# Interface mutations in a nanobody modelled against MIF

A protein surface that mixes small nonpolar patches with charged side chains poses a chemical problem: a binder must cover the former without stranding the latter away from water. The largely helical site examined here, on macrophage migration inhibitory factor (MIF) from Oscillospiraceae, was such a surface. Every structure and binding outcome below came from computation rather than experiment.

Target sequence: MPFLDVRTSCPVSSEQETLLKAELGKAISLIPGKSESSLMAQFTDNCRLWMGGEQDGPIAFVNVMIYGTAAQEACERFQAAVIPLLERELGAKHVYLKFEEVSRWFWN

Starting nanobody (VHH): EVQLVESGGGLVQAGGSLRLFCAASGFTFSDYFTAWLRQAPGKRREWVALITTVGFTAYADSVKDRFTISRDNAKNTVSLQMNSLKPEDTAIYFCARLDDGSFDLWGQGTQVTVSS

Backbone model:
Amino acid sequence: MPFLDVRTSCPVSSEQETLLKAELGKAISLIPGKSESSLMAQFTDNCRLWMGGEQDGPIAFVNVMIYGTAAQEACERFQAAVIPLLERELGAKHVYLKFEEVSRWFWN
Amino acid sequence: EVQLVESGGGLVQAGGSLRLFCAASGFTFSDYFTAWLRQAPGKRREWVALITTVGFTAYADSVKDRFTISRDNAKNTVSLQMNSLKPEDTAIYFCARLDDGSFDLWGQGTQVTVSS
Repeated sequence: MPFLDVRTSCPVSSEQETLLKAELGKAISLIPGKSESSLMAQFTDNCRLWMGGEQDGPIAFVNVMIYGTAAQEACERFQAAVIPLLERELGAKHVYLKFEEVSRWFWN
Repeated sequence: EVQLVESGGGLVQAGGSLRLFCAASGFTFSDYFTAWLRQAPGKRREWVALITTVGFTAYADSVKDRFTISRDNAKNTVSLQMNSLKPEDTAIYFCARLDDGSFDLWGQGTQVTVSS
């Protein structure tokens, strides 16, 4: 039951979104108990993002929301698959990626 | 038939180097994340290295800067170059494919023994 909230200050083309969605779907399986079949992802581009008091970008923010918990090493594997991808595909100059562990999650 | 086969294991002295290979049949490595994991006697299986479909790599802290994972798409193989080996690196090394929710395909493993 993961949700990826991906926010960027730059535009994300249809081709970039397809590649990013595919790689993120594979990367979520690095978190034990998570799979692409349960993954929901949202891309919000052209955000008014600031870093260090500047808009010098591109800037990306990724919130990885998961039901339950994940070990530190699993989170480190996930970020290692994702942060360089955003740097290469979007030219992201600044990337924050965080995990948000949630104890209550409902689904159909 | 879909399978992975590891090779290249053996006995090596501390400080030495060894290169492991993983060959895939029935599927293309570049379509999947691939990991090397290892299991030492009496220990839990631990991840060692990862390569993504687009070629980014990650390493466990214990092997960082000593081990290098790479992929050869023409040969449909993944390899692990292991340098500056330590007795603590003694383990059975496994190549594994990551698919939707799990490592769904494993090789039989190859033994690496590092003598002091």

Residues were numbered sequentially along each chain, not by an antibody scheme. Every mutation was made in the binder, on the best design so far, termed the working design.

## 1. F33D and A58L

The variant combining F33D (CDR1) and A58L (CDR2) was predicted to bind far less strongly than the starting design. F33 had rested against target A27, L30 and A81, flanked by E23 and K26, while A58 only grazed target A80. The variant had no reliable placement. Aspartate probably suited the nonpolar patch poorly, although the larger leucine may also have contributed.

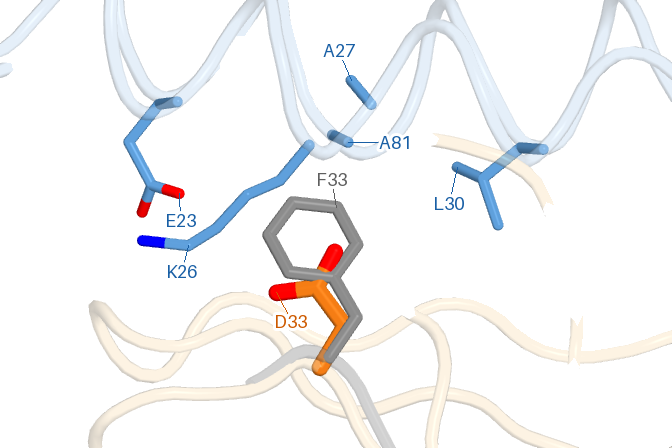
F33D, overlaid on the earlier pose beside target E23, K26, A27, L30 and A81, with the old side chain gray, the new one orange and target residues blue. The close-ups each come from a single predicted structure, whose polar contacts are dashed; a bond that most other predictions lack is treated as absent in the text.

## 2. L98F

With L98F in CDR3, the binder was expected to bind less avidly than the working design. Phenylalanine met target S29 and L30, as leucine had, but binder F33 lost contact with target E23. The ring gained no new partner and may have disturbed neighbouring packing.

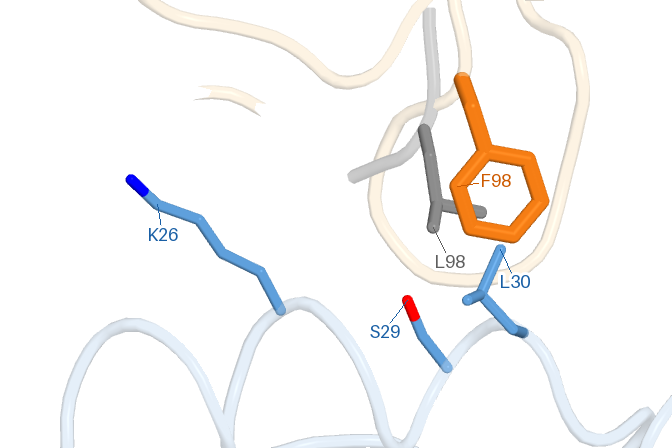
L98F beside target K26, S29 and L30.

## 3. F33N and D100L

F33N (CDR1) with D100L (CDR3) amounted to a large downgrade in predicted binding, and the complex could not be modelled with confidence. Asparagine removed the ring covering target A27 and L30, while leucine replaced a carboxylate lying loosely near target S29, S35, E36 and S37. Either mismatch in polarity could have been responsible.

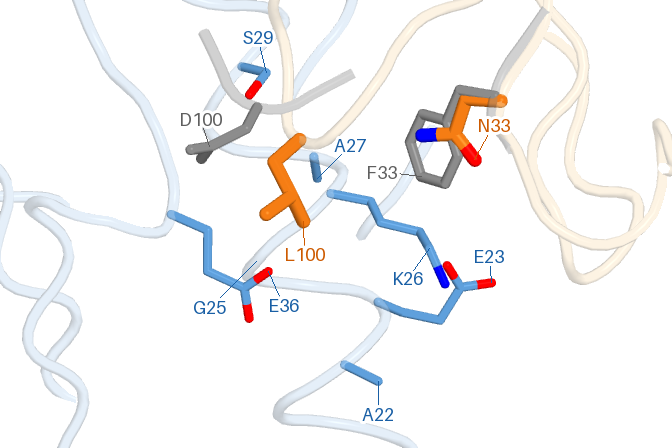
F33N and D100L, overlaid on the earlier pose near target E23, K26, A27, S29 and E36.

## 4. F56V and D99Y

When F56V (CDR2) and D99Y (CDR3) were made, predicted recognition of the target improved. Valine kept phenylalanine's nonpolar contacts with target P84 and L85 but gave up R88. Y99 brushed target S29, whereas D99 had lacked a steady partner.

Binder W47 gained target E73 and binder A58 settled against A80, while binder F33 and T52 left target A81, and F33 also left E23. This suggested a slight reseating, attributable to neither mutation individually. Both were carried forward.

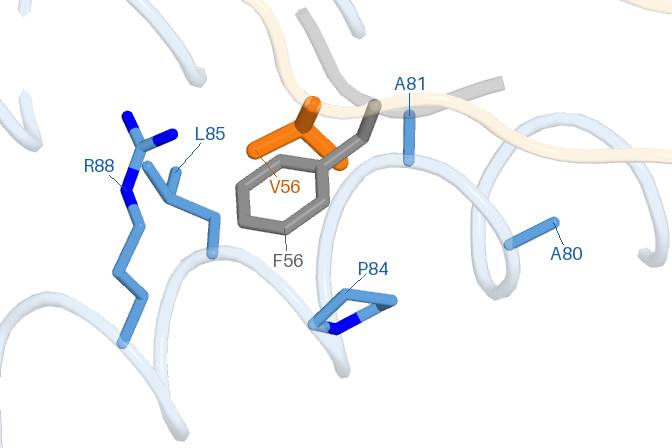
F56V beside target A80, A81, P84, L85 and R88.

## 5. V56F and D100L

The variant pairing V56F (CDR2) with D100L (CDR3) was computed to bind far less strongly than the working design. Its position on the target was uncertain. V56 had contacted target P84 and L85, and D100 now hydrogen-bonded to target S35, which a leucine side chain cannot do. Because the starting design had accommodated F56, D100L was the likelier cause, though it was not tested alone.

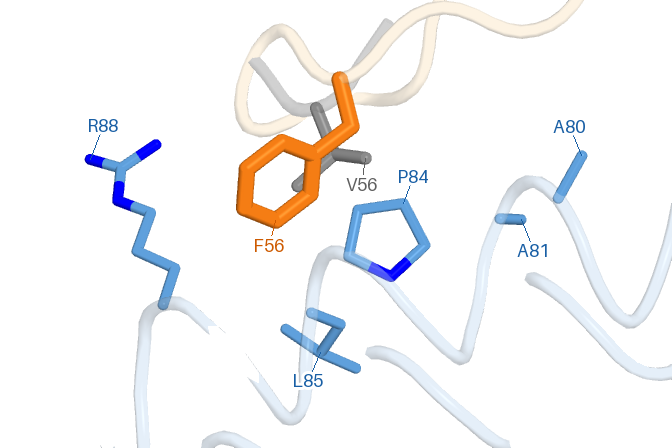
V56F beside target A80, A81, P84, L85 and R88.

## 6. L50V and V54K

The binder carrying L50V and V54K, both in CDR2, was expected to bind much less avidly. The shorter V50 scarcely reached target L30. K54 retained target E23 and the backbone hydrogen bond to R88, but exchanged packing against R88 for L19 and formed no salt bridge. Binder D61 also approached the like-charged target E76. Looser packing and repulsion were both plausible costs.

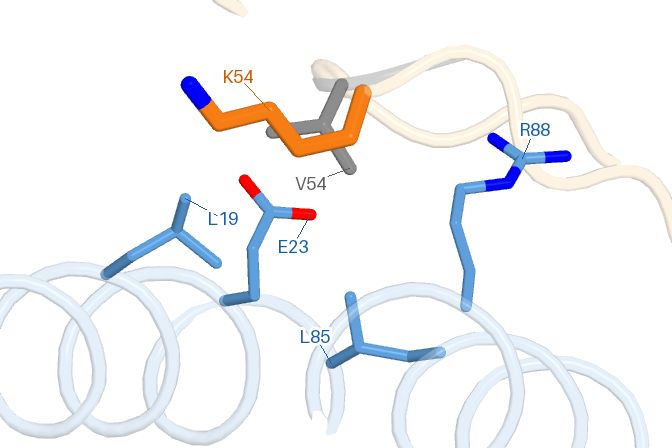
V54K beside target L19, E23, L85 and R88.

## 7. L98W and Y99I

L98W with Y99I, both in CDR3, represented a steep downgrade in modelled binding. W98 kept leucine's contacts with target S29 and L30 and added a hydrogen bond to S29, while I99 lost tyrosine's faint contact with that serine. These contacts did not explain the size of the loss, although the L98F result also argued against an aromatic ring here.

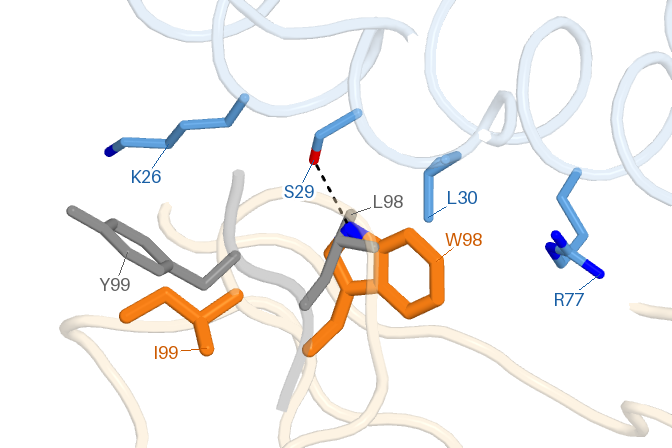
L98W and Y99I near target K26, S29, L30 and R77.

## 8. V54G and A58S

With V54G and A58S in CDR2, predicted recognition deteriorated sharply, and no dependable binding geometry emerged. V54 had lain against target E23 and R88, and A58 against target A80. Glycine removed a side chain and may have loosened the backbone that bonded to R88, while serine brought a hydroxyl to a nonpolar contact. Their effects could not be separated.

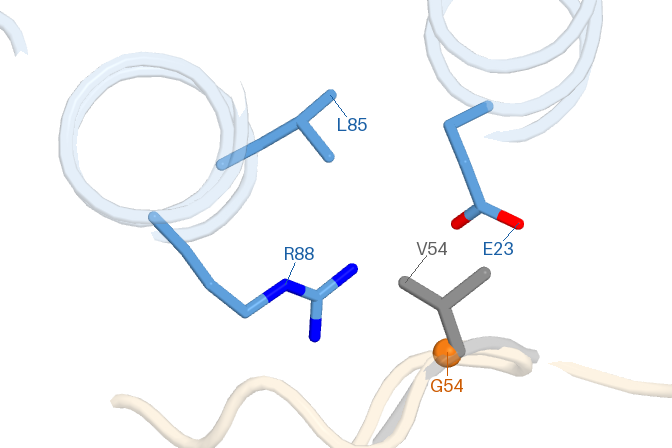
V54G beside target E23, L85 and R88.

## 9. T53E and G101A

The T53E (CDR2) and G101A (CDR3) variant was predicted to bind far less strongly. E53 formed a salt bridge with target K26, but replaced threonine's hydrogen bond to target E23 with a close approach of like charges. A101 kept the backbone bond to target S29 and touched G33 and S35, yet lost glycine's bonds to the G33 and K34 backbone.

Binder W47 gained target A80, while binder V54 lost its packing against R88. The salt bridge apparently could not offset the combined losses.

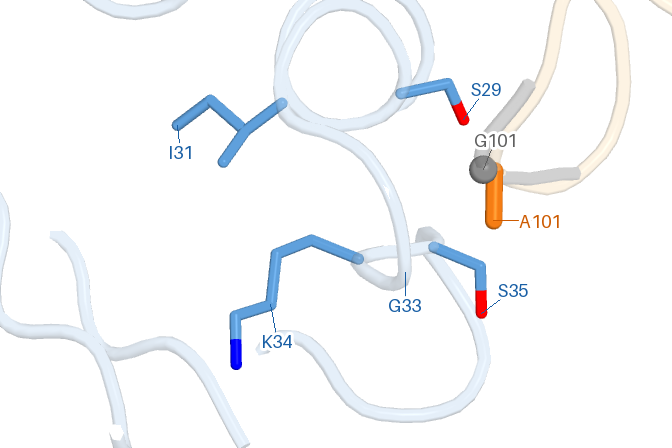
G101A beside target S29, I31, G33, K34 and S35.

## 10. F33H

The binder with F33H in CDR1 was expected to bind far less avidly than the working design. F33 had covered target K26, A27 and L30, and the histidine variant could not be placed reliably. This single mutation suggested that a smaller, more polar ring could not replace phenylalanine's hydrophobic face, in keeping with the aspartate and asparagine variants.

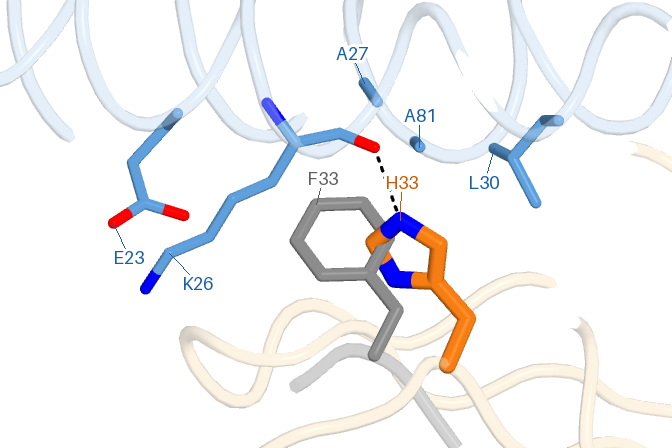
F33H beside target E23, K26, A27, L30 and A81.

## 11. V54I

V54I in CDR2 was an upgrade to predicted binding. Isoleucine preserved valine's contacts with target E23 and R88, including the backbone hydrogen bond to R88, and also reached L19 and E89. Binder F33 regained target E23, binder T52 hydrogen-bonded to it, and binder W47 met target A80. The added carbon probably filled spare space while retaining valine's β-branched shape. V54I joined the working design.

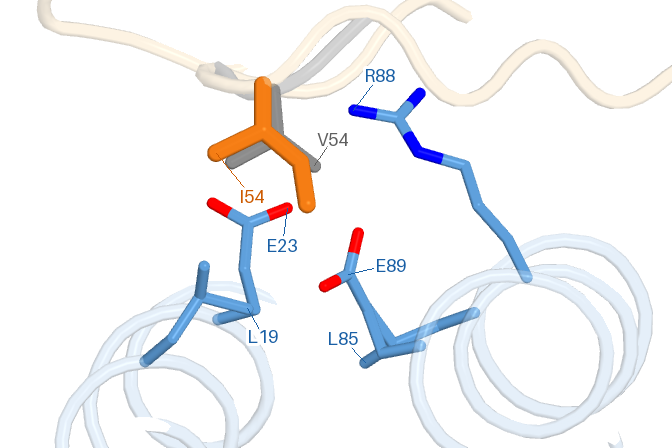
V54I beside target L19, E23, L85, R88 and E89.

## 12. I54M and D100Q

When I54M (CDR2) and D100Q (CDR3) were introduced, modelled recognition fell steeply. M54 gained target L85 and a backbone bond to E23, but no longer lay against R88. Binder V56 also lost R88, and binder W47 lost target A80. Q100, like aspartate, only skirted the target loop around S35. Flexible methionine may have seated CDR2 less well, but glutamine's contribution was unresolved.

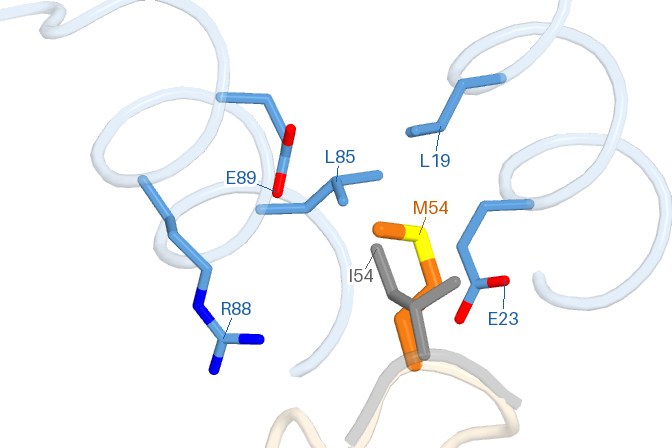
I54M beside target L19, E23, L85, R88 and E89.

## 13. I54W and G101R

The variant with I54W (CDR2) and G101R (CDR3) was computed to bind far less strongly. W54 kept target E23 and R88 but traded L19 and E89 for L85. R101 engaged target G33 and S35 but lost glycine's backbone bond to S29, which binder D100 now engaged instead. Binder T52 gained target A81, but both T52 and F33 lost their E23 interactions. The added bulk probably displaced the binder.

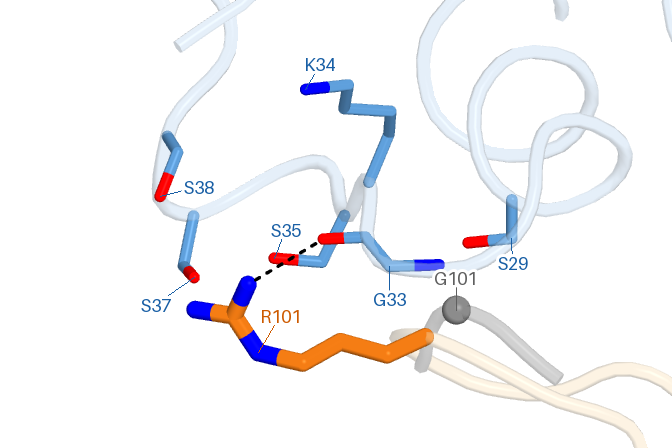
G101R beside target S29, G33, K34, S35, S37 and S38.

## 14. S102W and F103I

With S102W and F103I in CDR3, the binder was expected to bind much less avidly. S102 had only brushed target S29, and F103 target L30 and R77, yet the variant had no trustworthy placement. Such light contacts did not explain the result; altered folding of CDR3 was one possibility.

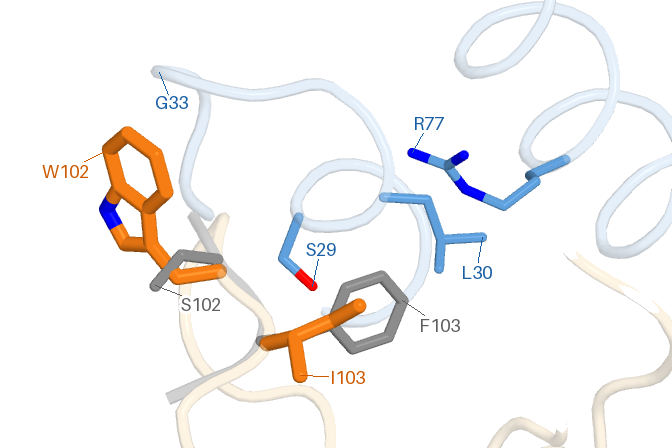
S102W and F103I near target S29, L30, G33 and R77.

## 15. I54K and D100S

I54K (CDR2) with D100S (CDR3) constituted a large downgrade in predicted binding. K54 kept target L19, E23 and the backbone bond to R88, but lost packing against R88 and E89. S100 remained marginal near target S35.

Binder W47 gained a hydrogen bond to target E73 and binder V56 reached A81, but the F33, W47 and T52 contacts gained with V54I disappeared. Lysine's charge may have been unwelcome near R88, although neither lysine variant isolated it.

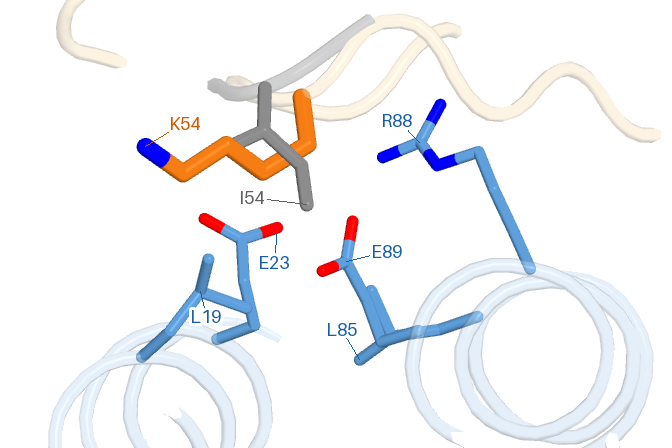
I54K beside target L19, E23, L85, R88 and E89.

## 16. A58G and S102G

With A58G (CDR2) and S102G (CDR3), predicted recognition improved. G58 touched target A80 more lightly than alanine had, and G102, like serine, only grazed target S29. Elsewhere, binder L50 gained target R77 and binder D100 hydrogen-bonded to the backbone of target E36, while binder G101 lost its bond to target G33. Extra room or flexibility may have allowed this rearrangement, but neither glycine could be credited alone. Both were retained.

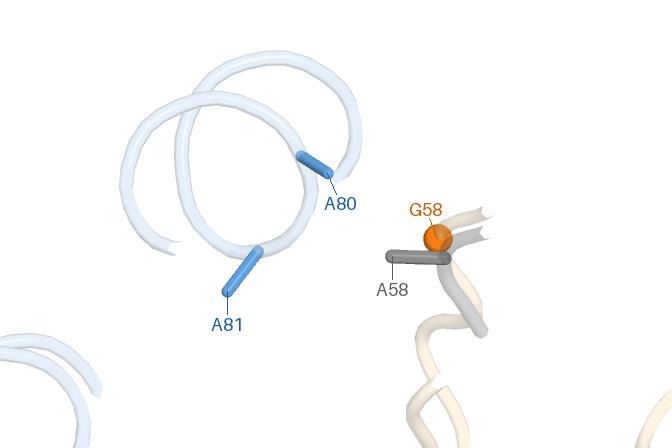
A58G beside target A80 and A81.

## Final design and interface preferences

The best design overall carried V54I, F56V, A58G, D99Y and S102G. It was predicted to bind far better than the starting nanobody, with a confidently modelled interface.

Final sequence: EVQLVESGGGLVQAGGSLRLFCAASGFTFSDYFTAWLRQAPGKRREWVALITTIGVTGYADSVKDRFTISRDNAKNTVSLQMNSLKPEDTAIYFCARLYDGGFDLWGQGTQVTVSS

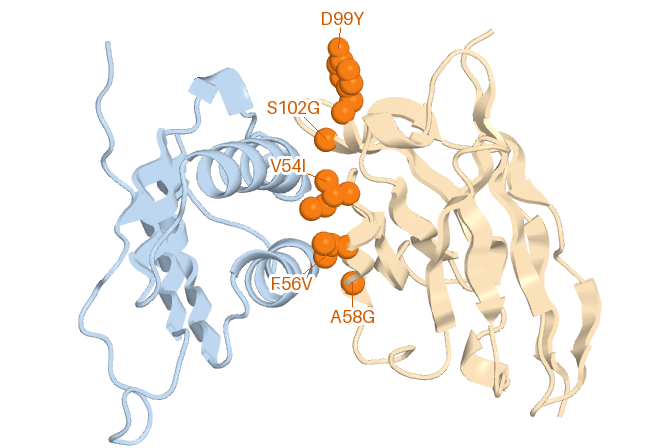
The final complex, with the target pale blue, the binder pale orange and side chains that differ from the start as orange spheres.

The predictions favored a hydrophobic centre, with binder F33 over target A27 and L30, supported by L50 and L98. Framework W47, which was never varied, covered target E73, R77 and A80. The clearest evidence, from single mutations, supported phenylalanine over histidine at binder position 33, leucine over phenylalanine at 98, and isoleucine over valine at 54, between target L19, E23 and R88.

Paired mutations pointed more tentatively to valine at binder position 56 against target P84 and L85, tyrosine at 99, and glycine at 58 and 102. The favored polar contacts joined binder T52 and T53 to target E23, binder D100 to the E36 backbone, and the backbones of binder I54 and G101 to R88 and S29, respectively.

The predictions argued against polar residues at binder position 33 and aromatic rings at 98. Less certainly, they disfavored an acid at 53, departures from a β-branched hydrophobe at 54, and replacement of D100 or G101. An added hydrogen bond or salt bridge did not by itself ensure better predicted binding.